How do you cover an oily patch of protein without stranding a polar group where water can no longer reach it? That is the problem posed by this site on Dnd system-associated protein 4 from Cyanobacteriota, where helices rich in leucine, isoleucine and phenylalanine lie beside polar loops. Our binder has 67 residues and two helices.

The target sequence is: MAANRIKIAKDKAELVKSLVASKDTTGPFQTYVEVMVFAAALGVRYKKRIPLGETTKREPSPIPQENFVSLGHELIIKLLGINETQDIEIISSREEEYEDKRTQIFEEYANGGLEILQTELRGAVDYSERILLFLIAEKDNKEAIHEEFDLTRFLS

The starting binder is: SKPEKLTEKEKKLVFKYAKAYIELKLLETALELSGGDKEELKAVRKEIKELEKMMKEFAKEYEELQQ

Every structure and verdict here comes from computation, and no affinity has been measured. Each candidate is built on the best design so far, the reference, and compared with it. Mutated residues belong to the binder, and the partners they touch belong to the target.

The first candidate combines K16M, Y17N, K19P and Y62F. Lys16 has no steady partner, Tyr17 rests on target Phe154, Lys19 grazes Asn83, and Tyr62 lies against Ile88 and Ile91 while hydrogen-bonding to Glu89. Do these mutations favour or disfavour binding? Neither, in the prediction, so the reference stays. Met16 and Asn17 find no partner and Pro19 meets Asn83. Phe62 gives up the hydrogen bond but keeps its neighbours and adds Ser92, suggesting that the hydroxyl is dispensable.

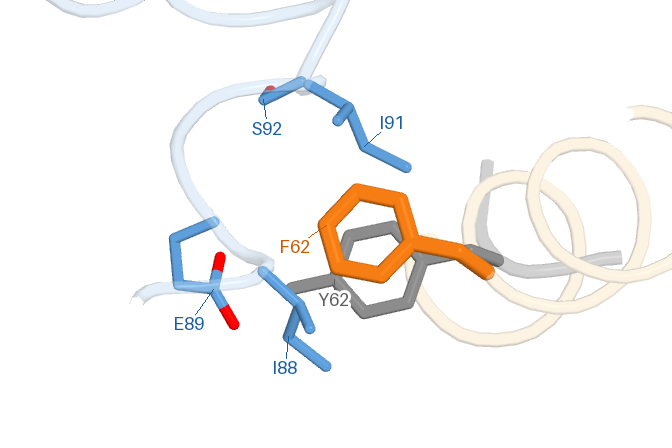
Y62F beside target Ile88, Glu89, Ile91 and Ser92, with the old side chain gray, the new one orange and the target's residues blue. Only one of the repeated predictions is pictured each time, with dashes for its possible hydrogen bonds; the text follows the consensus of the predictions, so the two can differ.

Now pair Y62F with K25Q, which replaces a lysine hydrogen-bonded to target His73. Would this tighten or loosen the grip? Tighten it, the model says, and this becomes the reference, carrying both mutations forward. Gln25 settles against Val37, and Phe62 against Ile88, Glu89 and Ile91. Elsewhere, binder Leu27 gains Phe149 and binder Glu47 gains Leu151. Less polar side chains may suit these surroundings, though neither mutation earns the credit alone.

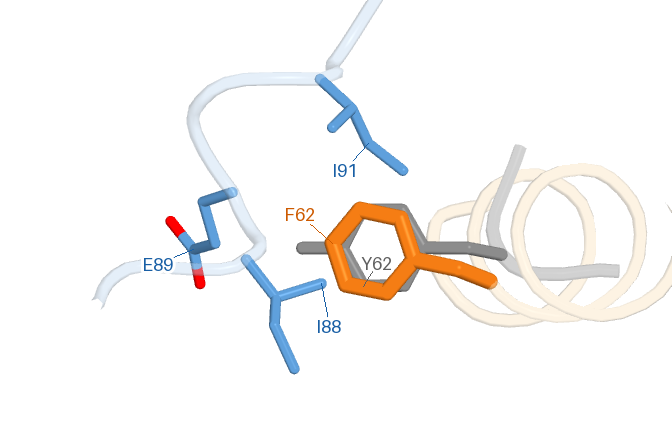
Y62F with target Ile88, Glu89 and Ile91.

Consider K11L, V14S, Q25N and T29I. Lys11 brushes target Ile88, Val14 covers Ile82 and Ile88, Gln25 touches Val37, and Thr29 meets Phe29 and Phe38. Does the set strengthen the hold? No, predicted binding gets much weaker. Leu11 reaches Ile88 and Ile29 keeps both rings, but Ser14 and Asn25 only skim their partners. Small polar groups probably cover these oily surfaces poorly.

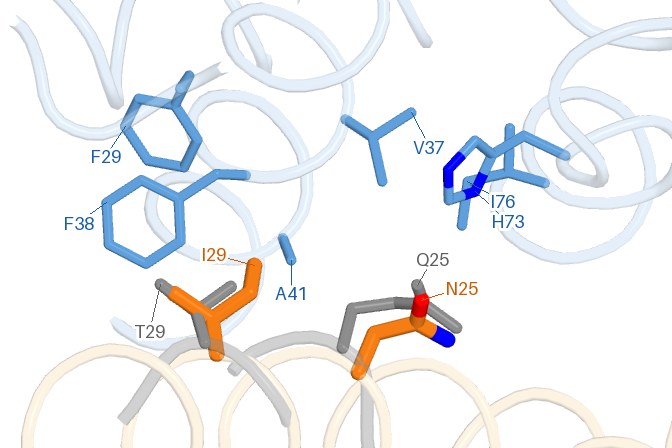
T29I and Q25N near target Phe29, Val37, Phe38 and His73.

S34A and E52A trim side chains that touch target Leu132 and Leu75, respectively. Does that cost us anything? Computed binding holds, and the reference is unchanged. Ala34 still meets Leu132, while Ala52 hardly reaches Leu75. Neither the hydroxyl nor the carboxylate seems essential beside these leucines.

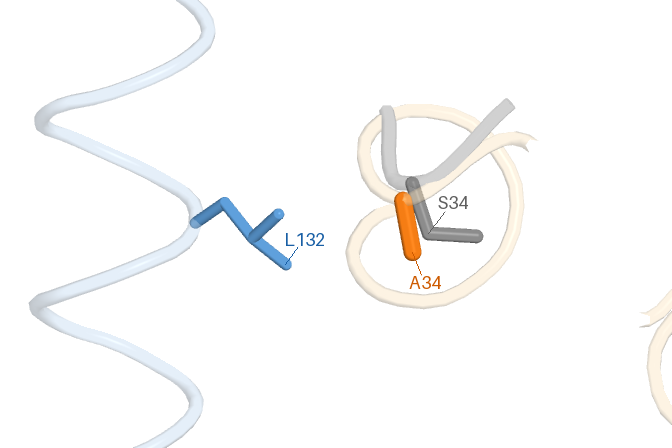
S34A next to target Leu132.

F15L and A20W come next. Phe15 spans target Ile82, Gln86 and Ile88, and Ala20 touches Phe154. Is the pair affinity-enhancing, affinity-reducing or affinity-neutral? Neutral, as modelled, so it is set aside. Leu15 retains Ile82 and Gln86, and Trp20 reaches Ile145 and Phe149 as binder Leu27 loses Phe149. The large ring may simply trade one contact for another.

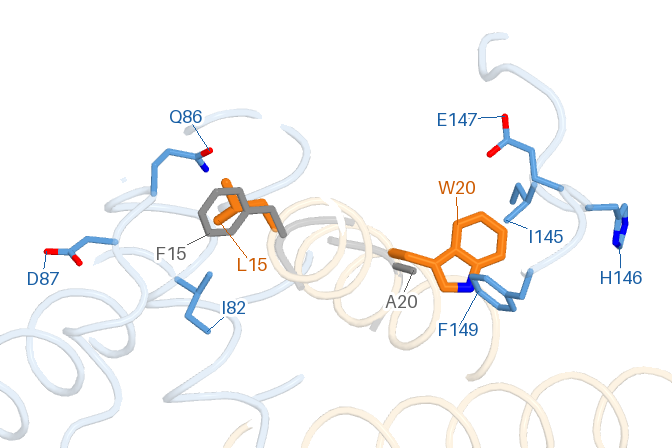
A20W and F15L with target Ile82, Gln86, Ile145 and Phe149.

In the reference, Lys16 and Tyr17 both lean on target Phe154. Should we expect K16E and Y17H to boost binding? No, expect little change, and the reference stands. Neither new residue has a steady partner, which suggests that this contact with Phe154 contributes little.

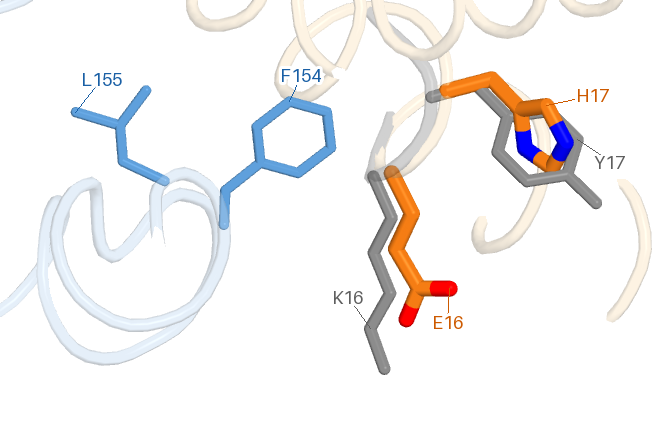
Y17H and K16E near target Phe154 and Leu155.

Ile22 nestles among target Ala41, Val44, Leu80 and Asn83, while Phe62 covers Ile88, Glu89 and Ile91. Do I22R and F62A favour or disfavour binding? They strongly disfavour it in the prediction, which no longer places the binder with confidence. Pushing a charge into a largely nonpolar pocket and stripping a ring from another patch are both plausible causes.

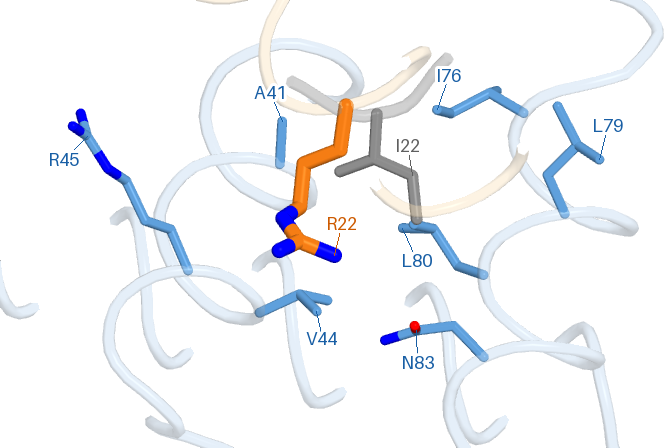
I22R with target Ala41, Val44, Leu80 and Asn83.

Take Y17M and L26Q. Tyr17 touches target Phe154, and Leu26 contacts Phe38, Ala41, Leu42 and Arg45. Would the grip tighten or loosen? It is predicted to loosen greatly. Met17 has no steady partner, Gln26 keeps only Ala41, and binder Glu23 loses its salt bridge to Arg45. Since other mutations at 17 have been tolerated, suspicion falls on a polar amide facing an oily surface at 26.

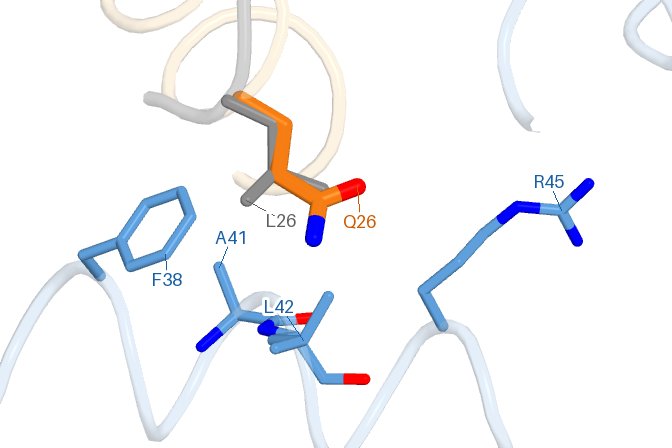
L26Q beside target Phe38, Ala41, Leu42 and Arg45.

Another candidate carries F15R, A20E, E47R and Q67W. Phe15 covers target Ile82, Gln86 and Ile88, Ala20 meets Phe154, Glu47 meets Leu151, and Gln67 grazes Arg94. Does the hold strengthen? No, modelled binding stays roughly level, and we keep the reference. The binder shifts, with Arg15 retaining only Gln86 and Glu20 and Arg47 lacking partners. Trp67 spreads over Leu75, Lys78, Ile82 and Ile91, perhaps offsetting those losses.

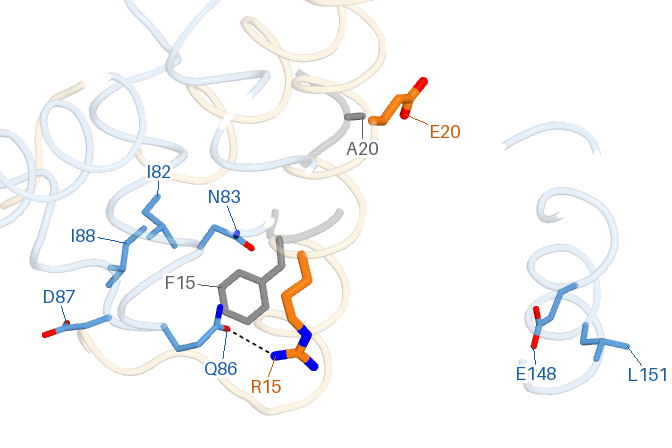
F15R and A20E with target Ile82, Gln86, Ile88 and Leu151.

Q25K restores the original lysine where glutamine touches target Val37, and L27E puts an acid where leucine touches Phe149. Is there a cost? None of note is predicted, nor any gain worth keeping. Lys25 regains its hydrogen bond to His73, and Glu27 just brushes His146. Position 25 apparently accepts either residue, so we should be wary of crediting the earlier gain to glutamine alone.

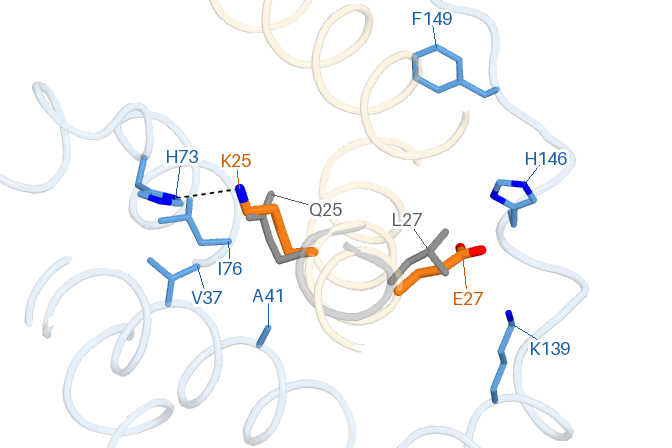
Q25K and L27E near target Val37, His73, His146 and Phe149.

Now combine F15N, L27F, L33I and E47S. Phe15 lies on target Ile82, Gln86 and Ile88, Leu27 on Phe149, Leu33 on Pro28, Ser128 and Ile131, and Glu47 on Leu151. How would you categorise the effect on affinity? The computed reduction is large. Phe27 moves to Ile145 and His146, Ile33 adds Leu132, and Ser47 has no partner. Asn15 makes only glancing contacts, while binder Val14, Ala18 and Ile22 each lose one. Loosening around target Ile82 and Ile88 may contribute, but the contacts identify no single cause.

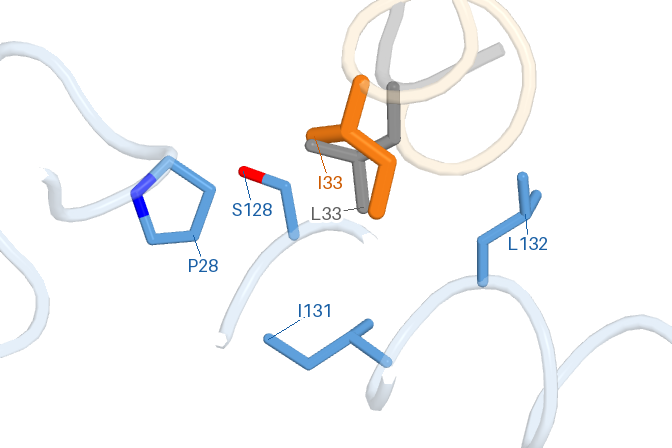
L33I among target Pro28, Ser128, Ile131 and Leu132.

F15D and I22A alter the ring on target Ile82, Gln86 and Ile88 and the side chain amid Ala41, Val44, Leu80 and Asn83. Should we expect a boost? No, expect a decline. The binder shifts, Asp15 hydrogen-bonds to Asn83, and Ala22 reaches only Ala41 and Val44. One polar bond probably cannot repay an underfilled pocket and the lost ring.

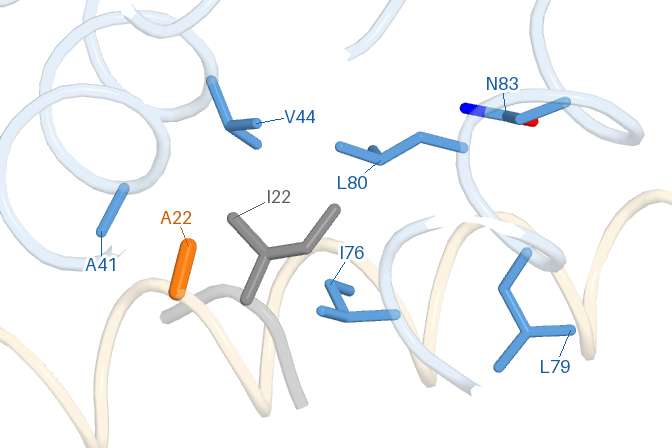
I22A with target Ala41, Val44, Leu80 and Asn83.

Leu24 touches target Leu151, and Leu26 lies against Phe38, Ala41, Leu42 and Arg45. Do L24V and L26F favour or disfavour binding? The model disfavours them heavily. Val24 switches to Phe149, and Phe26 exchanges Ala41 for Leu135. The contacts remain plentiful and do not explain the drop, though a bulky ring might disturb how the helix sits.

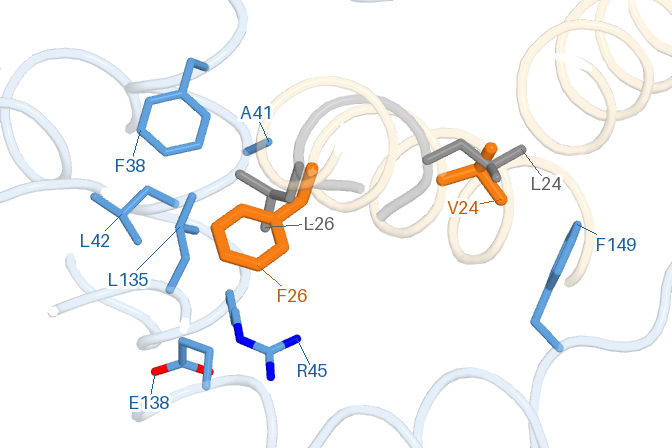
L26F and L24V near target Phe38, Leu42, Leu135 and Phe149.

Try A18P, E47H, M55L and F58Y. Ala18 touches target Leu79 and Ile82, Glu47 touches Leu151, Met55 touches Leu79, and Phe58 touches Ile88. Tighter or looser? Looser, by prediction. Pro18 adds Asn83, His47 moves to Arg153, and Leu55 and Tyr58 keep their partners. Nearby, binder Phe15, Tyr17 and Ile22 each lose a contact. Proline cannot donate a backbone hydrogen bond and may distort the helix here, although three other mutations accompany it.

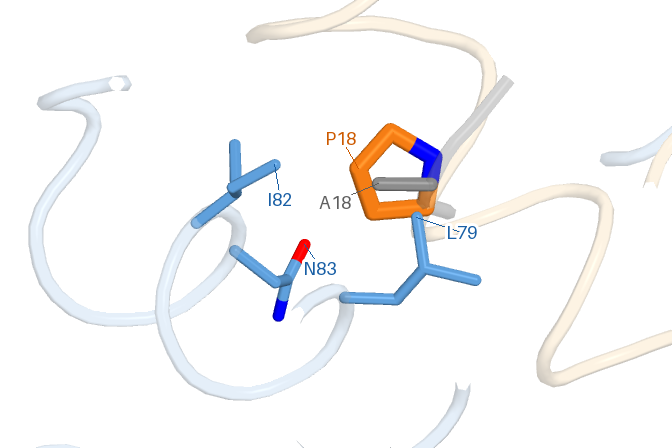
A18P against target Leu79, Ile82 and Asn83.

I22Y and L27K replace the isoleucine amid target Ala41, Val44, Leu80 and Asn83 and the leucine on Phe149. Does the hold strengthen? No, modelled binding weakens sharply. Tyr22 meets Ala41, Ile76, Leu79 and Leu80 and hydrogen-bonds to the backbone of Ile76, but leaves Val44 and Asn83. Lys27 has no steady partner. Since a charge at 27 was tolerated earlier, a poorly fitting tyrosine is the likelier cause.

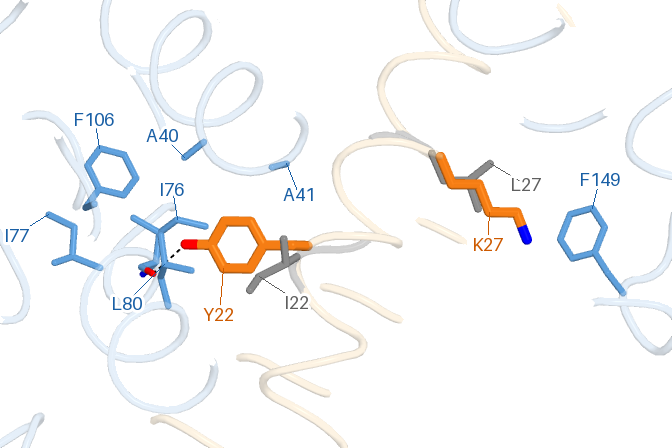
I22Y and L27K with target Ala41, Ile76, Leu80 and Phe149.

On the binder's second helix, Glu52 touches target Leu75 and Glu63 hydrogen-bonds to Ser93. Do E52F and E63N cost us anything? Yes, much of the predicted binding is lost. Phe52 contacts Glu74 and Leu75 as binder Lys56 loses Leu75. Asn63 touches Ser92 and bonds to the backbone of Ile91 and Ser93. These contacts offer no clear reason for so large a loss.

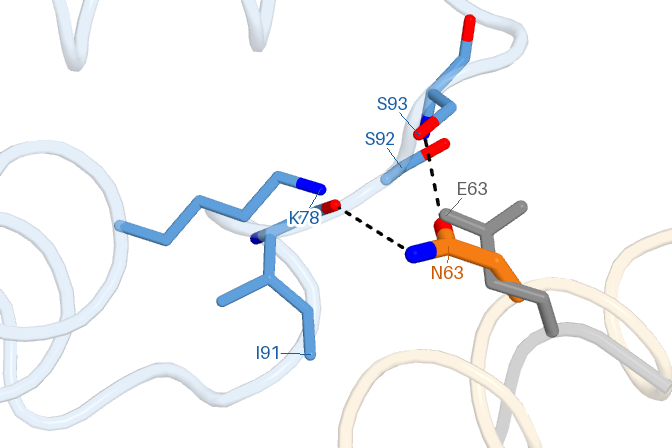
E63N beside target Ile91, Ser92 and Ser93.

Y17R and S34T change the residues on target Phe154 and Leu132. Would you call them enhancing, reducing or neutral? Neutral for computed affinity, leaving the reference in place. Arg17 skims Leu155 and Ser156, and Thr34 keeps Leu132. Position 17 again looks permissive, and 34 seems to accept several small side chains.

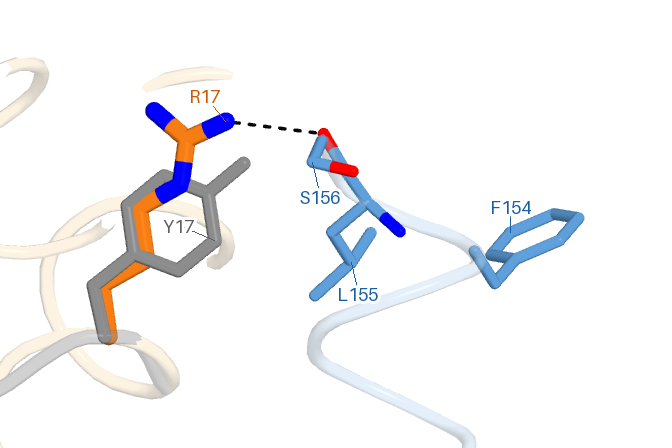
Y17R near target Phe154, Leu155 and Ser156.

Consider Y21I, I22E, E23R and S34N. Tyr21 covers target Ile76 and Leu79, Ile22 fills its pocket by Val44 and Leu80, Glu23 pairs with Arg45, and Ser34 touches Leu132. Is a boost likely? No, expect a steep decline, with no reliable placement of the binder. Burying an acid at 22 and setting an arginine opposite Arg45 could each be costly.

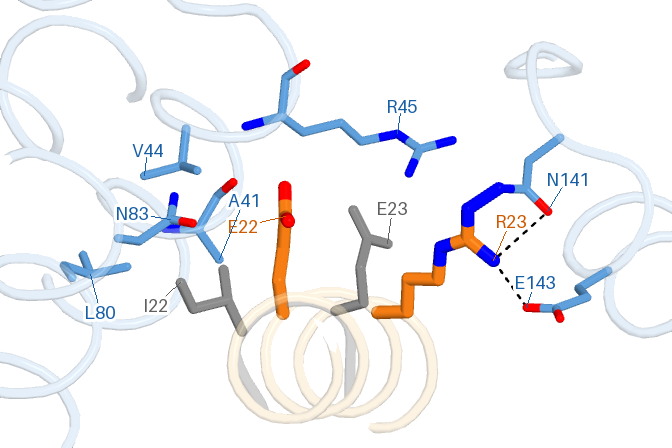
I22E and E23R with target Val44, Arg45, Leu80 and Asn83.

Take L6F, L26P, A30M and Q66E. Leu6 touches target Ile88, Leu26 contacts Phe38, Ala41, Leu42 and Arg45, Ala30 meets Leu135, and Gln66 makes a backbone hydrogen bond with Arg94. Do these favour or disfavour binding? They favour it in the prediction, and all four enter the new reference. Phe6 keeps Ile88, Met30 extends across Leu135, Ile136 and Lys139, and Glu66 keeps its bond while adding another to Ser92. Pro26 touches only Ala41, and the salt bridge from binder Glu23 to Arg45 disappears. Gains at 30 and 66 may outweigh those losses, or proline may reseat the helix, but no variant separates these effects.

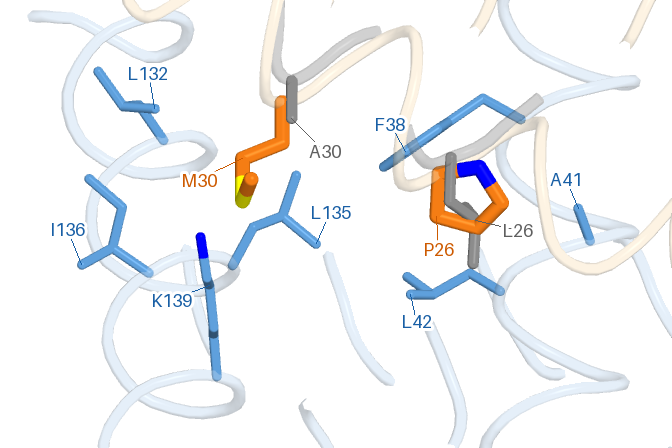
L26P and A30M with target Ala41, Leu135, Ile136 and Lys139.

That candidate is the best overall, with a confidently modelled interface and better predicted binding than the start. It carries L6F, K25Q, L26P, A30M, Y62F and Q66E.

Its sequence is: SKPEKFTEKEKKLVFKYAKAYIELQPLETMLELSGGDKEELKAVRKEIKELEKMMKEFAKEFEELEQ

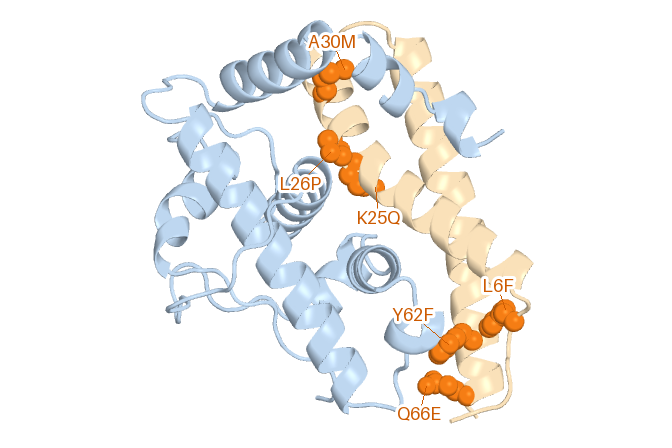
The final complex, with the target pale blue, the binder pale orange and the side chains that differ from the start as orange spheres.

What, then, does this target want? The predictions favour a well-fitted nonpolar face. The clearest case is binder Ile22, a branched aliphatic side chain among target Ala41, Val44, Leu80 and Asn83. Every candidate that makes it charged, smaller or aromatic fares worse, though always with other mutations present. Around it, the best design keeps Val14, Ala18, Tyr21 and Met55 over the target's Ile76, Leu79 and Ile82, and sets Thr29 against the target's Phe29 and Phe38. Aromatic rings at binder positions 6, 58 and 62 cover target Ile88, with the latter two also on Ile91.

The favoured combination also includes a long, flexible methionine at 30 reaching target Leu135 and Ile136, Leu33 beside it, and a glutamate at 66 bonding to the target's Ser92 loop. Position 26 calls for care, since leucine and proline appear in favoured designs, while glutamine and phenylalanine appear in much poorer ones. Binder positions 16, 17, 20 and 27 look more forgiving, and 34 accepts alanine, serine or threonine. The predictions argue against burying charge in the pocket, putting small polar groups on the oily patches, and assuming that a bigger ring or an extra hydrogen bond will make up for a poorer fit.